The binder covered a surface of an NAD(+)--protein-arginine ADP-ribosyltransferase from Cytophagales where a helical segment and its adjoining loop met several strands and the end of the chain. Aliphatic side chains lay there among charged groups and exposed backbone.

Target sequence: MQVITEYTRHSYRAINRALSAGDVTEQAAALIEAVSALPALPGTSYRTFWVDDLEGMVTTLKSGKVLYSAFTSTSRLRSVAERVNGNVKLTIEGYSGWDIAPYSDAPLEMETLFLPGRTFRVKRVRVKTIAGRLGSVEADLVEL

The starting binder was a 112-residue nanobody (VHH): EVQLVESGGGLVQAGGSLRLSCVASGITLKYRLNAWYRQPPGNERDWVATIIVTVTHYADSVKGRFTVSRDNAKNTLYLQMNSLEPEDTATYYCWDNKANIWGQGTLVTVSS

Computed backbone of the complex, before any changes:
Amino acid sequence: MQVITEYTRHSYRAINRALSAGDVTEQAAALIEAVSALPALPGTSYRTFWVDDLEGMVTTLKSGKVLYSAFTSTSRLRSVAERVNGNVKLTIEGYSGWDIAPYSDAPLEMETLFLPGRTFRVKRVRVKTIAGRLGSVEADLVEL
Amino acid sequence: EVQLVESGGGLVQAGGSLRLSCVASGITLKYRLNAWYRQPPGNERDWVATIIVTVTHYADSVKGRFTVSRDNAKNTLYLQMNSLEPEDTATYYCWDNKANIWGQGTLVTVSS
Repeated sequence: MQVITEYTRHSYRAINRALSAGDVTEQAAALIEAVSALPALPGTSYRTFWVDDLEGMVTTLKSGKVLYSAFTSTSRLRSVAERVNGNVKLTIEGYSGWDIAPYSDAPLEMETLFLPGRTFRVKRVRVKTIAGRLGSVEADLVEL
Repeated sequence: EVQLVESGGGLVQAGGSLRLSCVASGITLKYRLNAWYRQPPGNERDWVATIIVTVTHYADSVKGRFTVSRDNAKNTLYLQMNSLEPEDTATYYCWDNKANIWGQGTLVTVSS
């Protein structure tokens, strides 16, 4: 009950920073086990985020498959993701995401959470330019 | 020094089984994201299976036939491969996310 709520409130930055550096802390391990014990919620969800190296992100997406080493927070509502300021926009067809809205301080955001270590196939990549420079990227992912 | 060493590959008939091992040194696998990949002859390295803590995930082509596991006391990652098919012929690699290192690979050949 409390470990998921604490993730959404306080600990997500520390947990995801450590996971992105390859460190599975005891706190991250407890969350992974708690989430993995719950039934999956298949469906479409959306994520917008910012990267400093957009060219590198485009290269990674165009390679066709991506593995995320940290938790991937998404919304089942496109409008929620669209309010986030970012240069990367993902549409994800998922099979193992979990509905954490009941445990969140913002349940109307309809959050779906994917565990670390999931691999996604990249179906489509759309690059947008602004004044001849790389401005943003959109990609459609399918969980493998 | 950090090393991953795969073993257990070989020649096996279709329908057979093999168990691959990946022994780690210089790192402790218990709290790591680890994976198995394979590279079929003349092809790209493909993802096979992932383990993080106790949670496992498999490529569709191996689901139900392959099992990834980790023995923390032996600091060893395993891949149990059952019901092998000729299409499983590849060099198999273990991978550690944090160190971003690969083992040398172990060749599995499945004959029909």

Residues were numbered sequentially along each chain, without an antibody numbering scheme. All structures and outcomes were computed rather than measured, and real binding may differ. Each variant was compared with the baseline, the best design up to that point.

## Variant 1: L33K/V53T

The L33K/V53T variant, built from the starting design, was predicted to be much the weaker binder. Leu33 in CDR1 had rested on target Ser69 and Gly117, and Val53 in CDR2 on target Ala29 and Glu33. The variant could not be placed reliably. Adding a charge and a hydroxyl at packed positions may have been costly, but the two effects could not be separated.

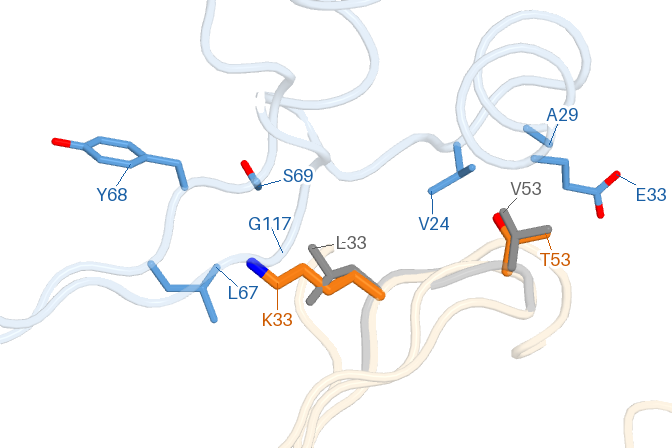
L33K/V53T laid onto the earlier pose near target Ala29, Glu33, Ser69 and Gly117, with old side chains gray, new ones orange and target residues blue. These views use one predicted model apiece and draw its polar contacts as dashes; only those that persist from model to model count as bonds in the text.

## Variant 2: H57Q

Under H57Q, predicted affinity held about steady. His57 in CDR2 had hydrogen-bonded to target Arg118 and the backbone of target Leu144. Glutamine lost the bond to the arginine but still packed against it, and added a bond to the backbone of target Thr119. The exchange appeared even, and the edit was not kept.

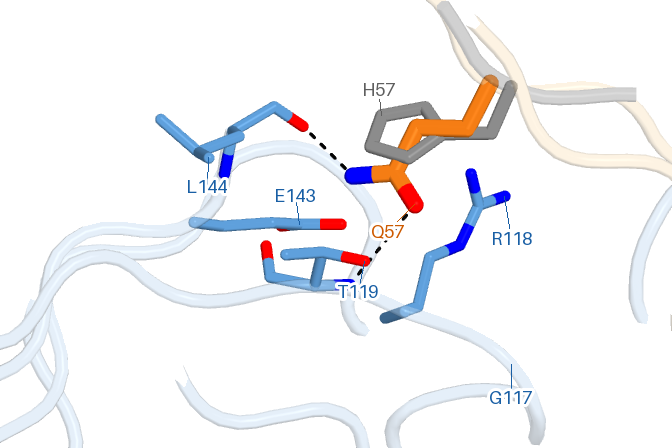
H57Q beside target Arg118, Thr119 and Leu144.

## Variant 3: I52Q

The computed verdict on I52Q was greatly reduced binding. Ile52 in CDR2 had sat against a hydrophobic cluster of target Val24, Ile32 and Pro116, and with glutamine no dependable complex emerged. An amide there would probably shed water without finding hydrogen-bond partners in return. Isoleucine was retained.

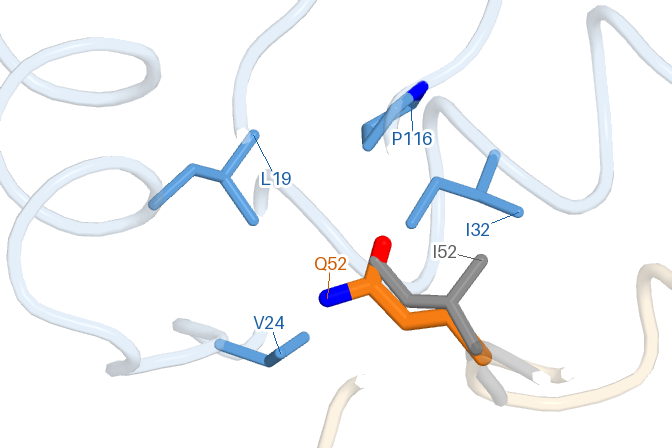
I52Q among target Leu19, Val24, Ile32 and Pro116.

## Variant 4: T54N

Modelled affinity after T54N was essentially unchanged. Threonine and asparagine at this CDR2 position both only grazed target Glu33, so there was presumably little to gain or lose. Binder Tyr31 slipped off target Val24 at no evident cost, and the starting design remained the baseline.

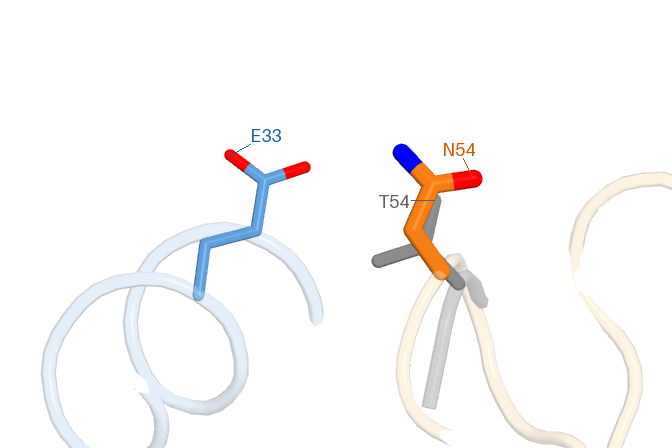
T54N near target Glu33.

## Variant 5: R32I

Introducing R32I was predicted to raise binding. Arg32 in CDR1 had only brushed target Val24, and isoleucine made similarly faint contact with target Gly22 and Val24, while binder Val53 gained packing on target Ile32. These small changes did not fully explain the gain, although a branched, uncharged residue may have settled the loop. The variant became the baseline.

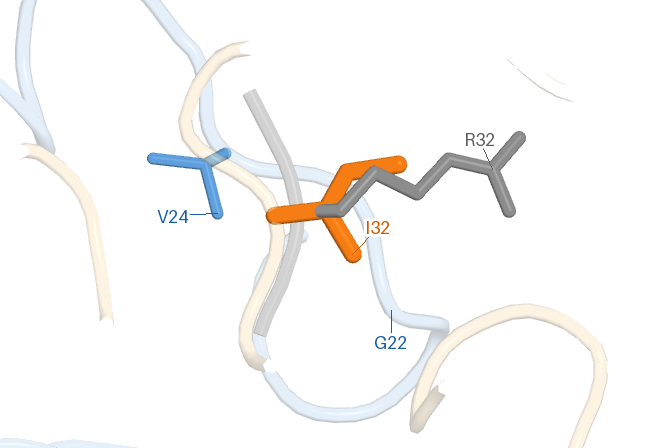
R32I near target Gly22 and Val24.

## Variant 6: H57Q

On the R32I baseline, H57Q amounted to a predicted loss for binding. Glutamine again gave up the hydrogen bond to target Arg118. It bonded to the backbone of target Leu144, but the bond to target Thr119 seen in variant 2 was absent, which may have left the loss uncompensated. The edit was set aside.

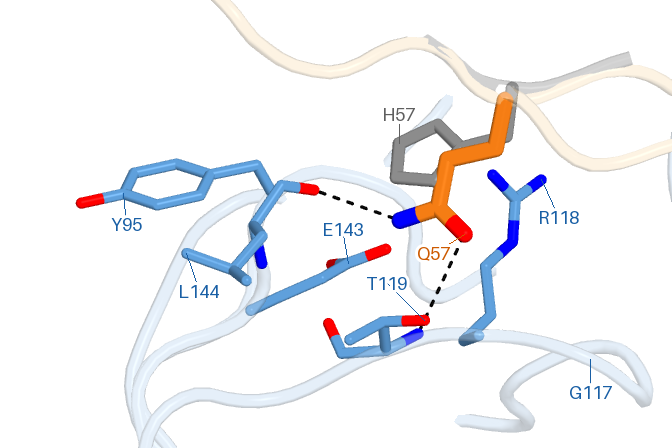
H57Q with target Arg118, Thr119, Glu143 and Leu144.

## Variant 7: T50N/H57Q

Built from the same baseline, T50N/H57Q was modelled as the stronger binder. Thr50 in CDR2 had simply lain against target Gly117, whereas asparagine hydrogen-bonded to that residue's backbone and to target Thr119. Binder Gln57 bonded to the backbones of target Thr119 and Leu144, and the backbone of binder Thr56 engaged target Arg118, the former partner of the histidine.

Because H57Q alone had been unfavorable on this baseline, the difference could be traced to T50N, at least in the presence of Gln57. Amides both donate and accept hydrogen bonds, which plausibly suited this polar stretch. Both edits were carried forward.

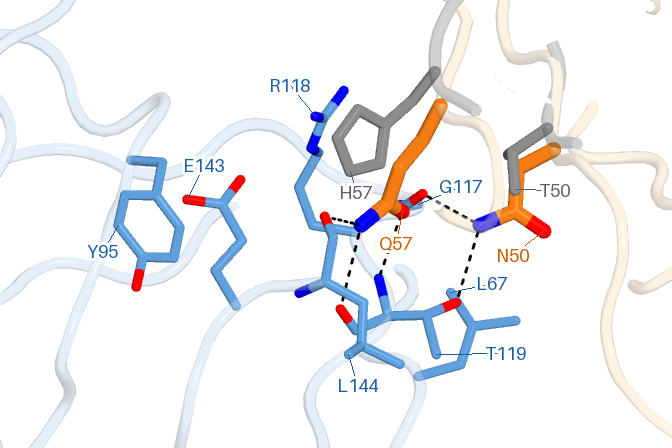
T50N/H57Q against target Gly117, Arg118, Thr119 and Leu144.

## Variant 8: Y31W/L33F

Under Y31W/L33F, predicted affinity fell sharply. In CDR1, Tyr31 had covered target Val24, Glu26 and Ala29, and Leu33 had fitted against target Leu67, Ser69 and Gly117. The variant had no trustworthy binding geometry and was dropped. Both replacements were hydrophobic but larger, suggesting crowding at one or both sites.

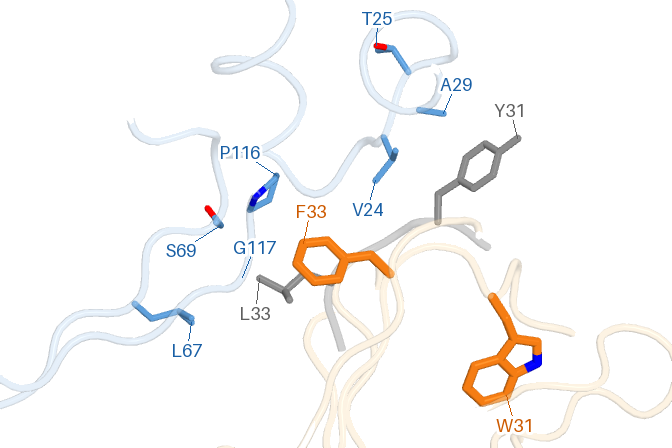
Y31W/L33F near target Val24, Ala29, Leu67, Ser69 and Gly117.

## Variant 9: I32L/V53A

For I32L/V53A, the computed verdict was roughly unchanged binding. Binder Leu32 packed on target Val24 as isoleucine had. The smaller binder Ala53 kept target Ala29 and Glu33 but no longer reached target Ile32. Elsewhere, binder Thr54 gained a hydrogen bond to target Glu33 while binder Thr56 lost its bond to target Arg118. Such shifts seemed to cancel, and the baseline stood.

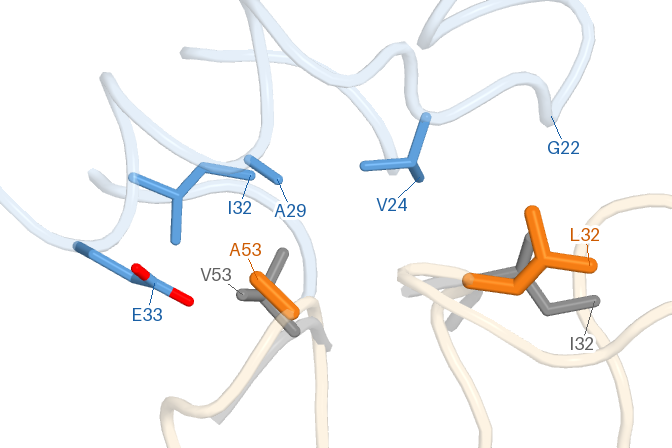
I32L/V53A beside target Val24, Ala29, Ile32 and Glu33.

## Variant 10: Y31L/V55Y

Expected affinity after Y31L/V55Y was greatly reduced. The edits removed the ring of binder Tyr31 from target Val24, Glu26 and Ala29, and put a bulky ring where Val55 in CDR2 had met target Ile32 and Leu115. Lost packing or a clash could have been responsible, but there was no reliable complex to distinguish them. Neither edit was kept.

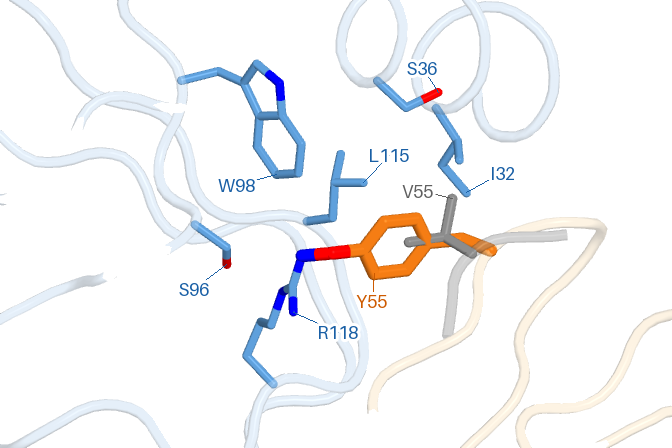
V55Y near target Ile32, Ser36, Leu115 and Arg118.

## Variant 11: Y31N

Introducing Y31N lowered predicted binding. The short asparagine still touched target Val24 but fell short of target Glu26 and Ala29. Hydrogen bonds from binder Asn50 to target Thr119 and from binder Thr56 to target Arg118 also disappeared, suggesting that the ring helped to seat the wider interface. Tyrosine stayed.

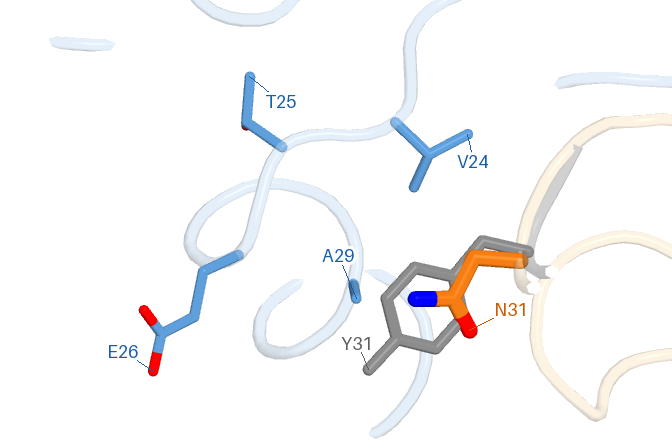
Y31N beside target Val24, Glu26 and Ala29.

## Variant 12: N50T/K98R

As modelled, N50T/K98R was a large loss for binding. Restoring binder Thr50 removed the hydrogen bonds to target Gly117 and Thr119. Arg98 in CDR3 preserved lysine's packing on target Gly22 and its salt bridge to target Asp23, although CDR1 lost some packing. The missing bonds offered a visible explanation, but this pair alone could not apportion the loss. The baseline was kept.

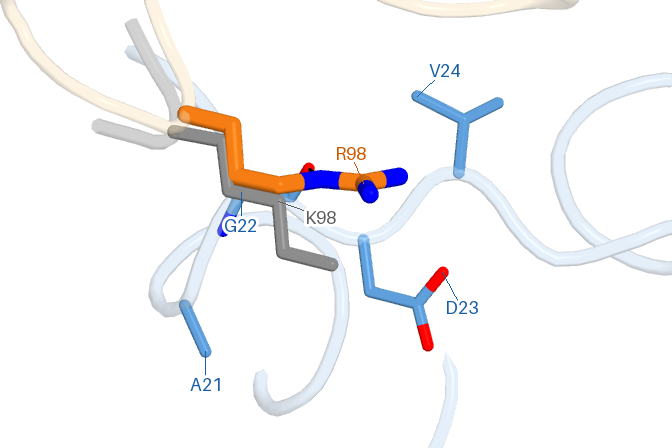
K98R near target Gly22 and Asp23.

## Variant 13: I32L/L33I

The I32L/L33I variant was predicted to bind far more weakly than the baseline. Binder Ile32 had contacted target Val24, and binder Leu33 had contacted target Leu67, Ser69 and Gly117. No convincing placement was found for the variant, which was discarded. Since I32L had been tolerated in variant 9, suspicion fell on L33I, whose branching near the backbone might fit poorly, though it was not tested alone.

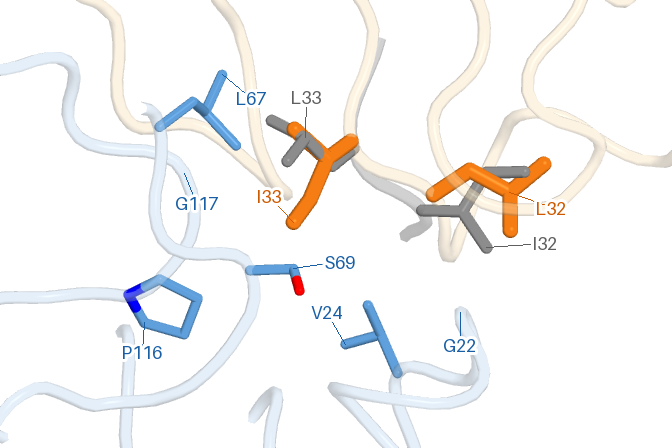
I32L/L33I with target Val24, Leu67, Ser69 and Gly117.

## Variant 14: T56D/Q57R

Under T56D/Q57R, computed affinity dropped steeply. Binder Asp56 made no lasting contact, forfeiting threonine's backbone bond to target Arg118. Binder Arg57 formed a salt bridge with target Glu143, but lost the bond to target Thr119 and brought positive charge close to target Arg118. Repulsion and lost hydrogen bonds probably outweighed the new ion pair, and neither edit was adopted.

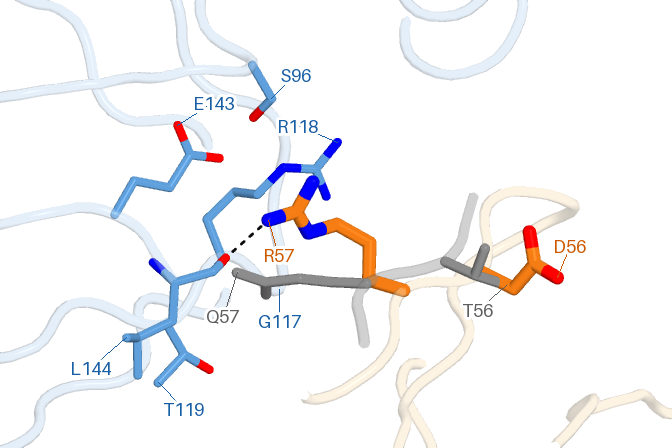
T56D/Q57R near target Arg118, Thr119, Glu143 and Leu144.

## Variant 15: K98R

The verdict on K98R alone was much poorer predicted binding. Binder Lys98 had lain over target Gly22 and paired with target Asp23, whereas the arginine variant could not be positioned with confidence. Its broader charged group may have fitted this loop less well, although the preserved contacts in variant 12 left the cause unclear. That earlier loss therefore could not be assigned to N50T alone. Lysine was retained.

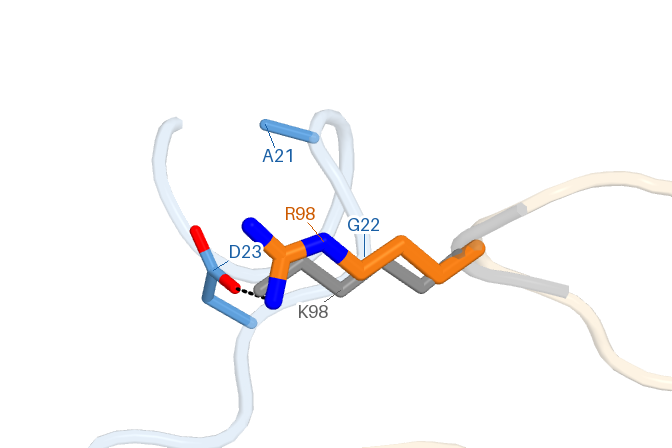
K98R beside target Ala21, Gly22 and Asp23.

## Variant 16: N34L/T54K

Predicted affinity after N34L/T54K was improved. Position 34 in CDR1 had no stable target contact before or after, and binder Lys54, like threonine, only skimmed target Glu33. Binder Tyr31 gained a hydrogen bond to target Glu26. Leucine may have adjusted CDR1, or lysine may have complemented the acidic helix, but the contacts established neither explanation. Both edits entered the baseline.

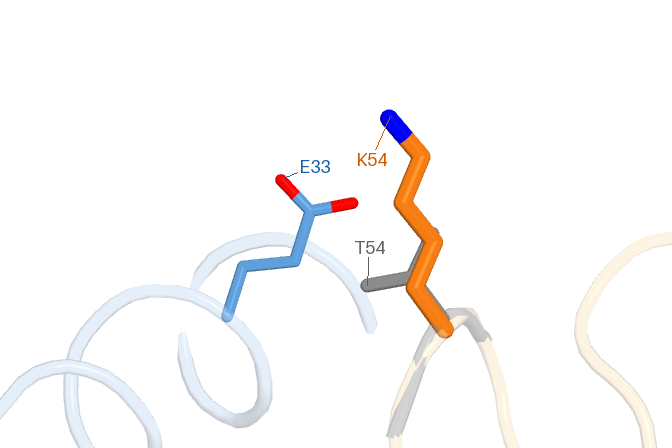
T54K near target Glu33.

## Variant 17: Y31R

Introducing Y31R weakened modelled binding. Arginine packed on target Val24 and bonded to its backbone, but lost tyrosine's packing on target Glu26 and Ala29 and its hydrogen bond to the glutamate. As with asparagine, a polar side chain apparently could not replace the broad ring. The baseline was unchanged.

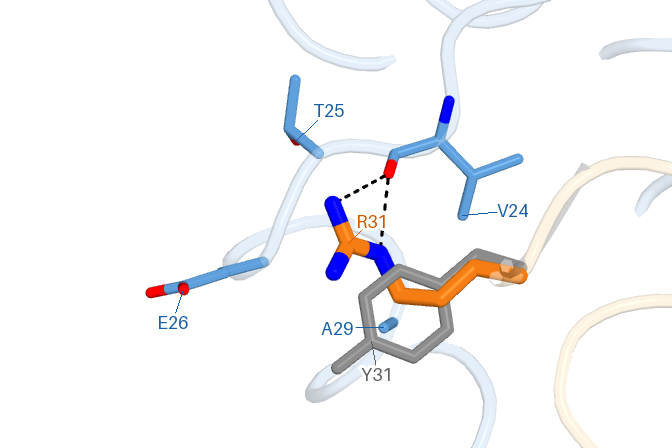
Y31R beside target Val24, Glu26 and Ala29.

## The resulting design

The best design was variant 16, which carried R32I/N34L/T50N/T54K/H57Q. It was predicted to bind far better than the starting nanobody, and its interface was modelled with moderate confidence.

Final sequence: EVQLVESGGGLVQAGGSLRLSCVASGITLKYILLAWYRQPPGNERDWVANIIVKVTQYADSVKGRFTVSRDNAKNTLYLQMNSLEPEDTATYYCWDNKANIWGQGTLVTVSS

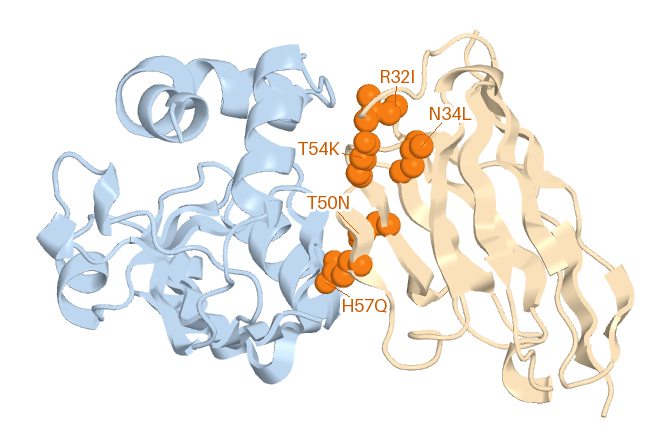
The whole final complex, with the target pale blue, the binder pale orange and side chains that differ from the start as orange spheres.

Against this target, the predictions favored closely fitted hydrophobic packing bordered by specific polar contacts. Single edits gave the clearest support to three binder residues: aromatic Tyr31 across target Val24, Glu26 and Ala29, aliphatic Ile52 in the hydrophobic cluster, and Lys98 at target Asp23. Along target Gly117 to Thr119 and Leu144, the neutral amides of binder Asn50 and Gln57 were favored together, while Gln57 alone brought no gain. Binder Leu33 appeared best conserved, although it was only ever changed alongside another residue.

Binder positions 32, 53 and 54 allowed more latitude, with isoleucine preferred to arginine at 32 and Lys54 favored in company with Leu34. Other contacts went untested: binder Trp47 packed on target Thr119 and Leu144, binder Trp95 packed on target Leu67, and binder Lys30 and Asp46 formed salt bridges with target Glu26 and Lys65, respectively.

The predictions argued against burying a polar group at binder position 52, removing the ring at 31, or treating arginine as equivalent to lysine at 98. On the weaker evidence of paired edits, they also disfavored added bulk at binder positions 31, 33 and 55, and charged residues at 56 and 57, next to target Arg118.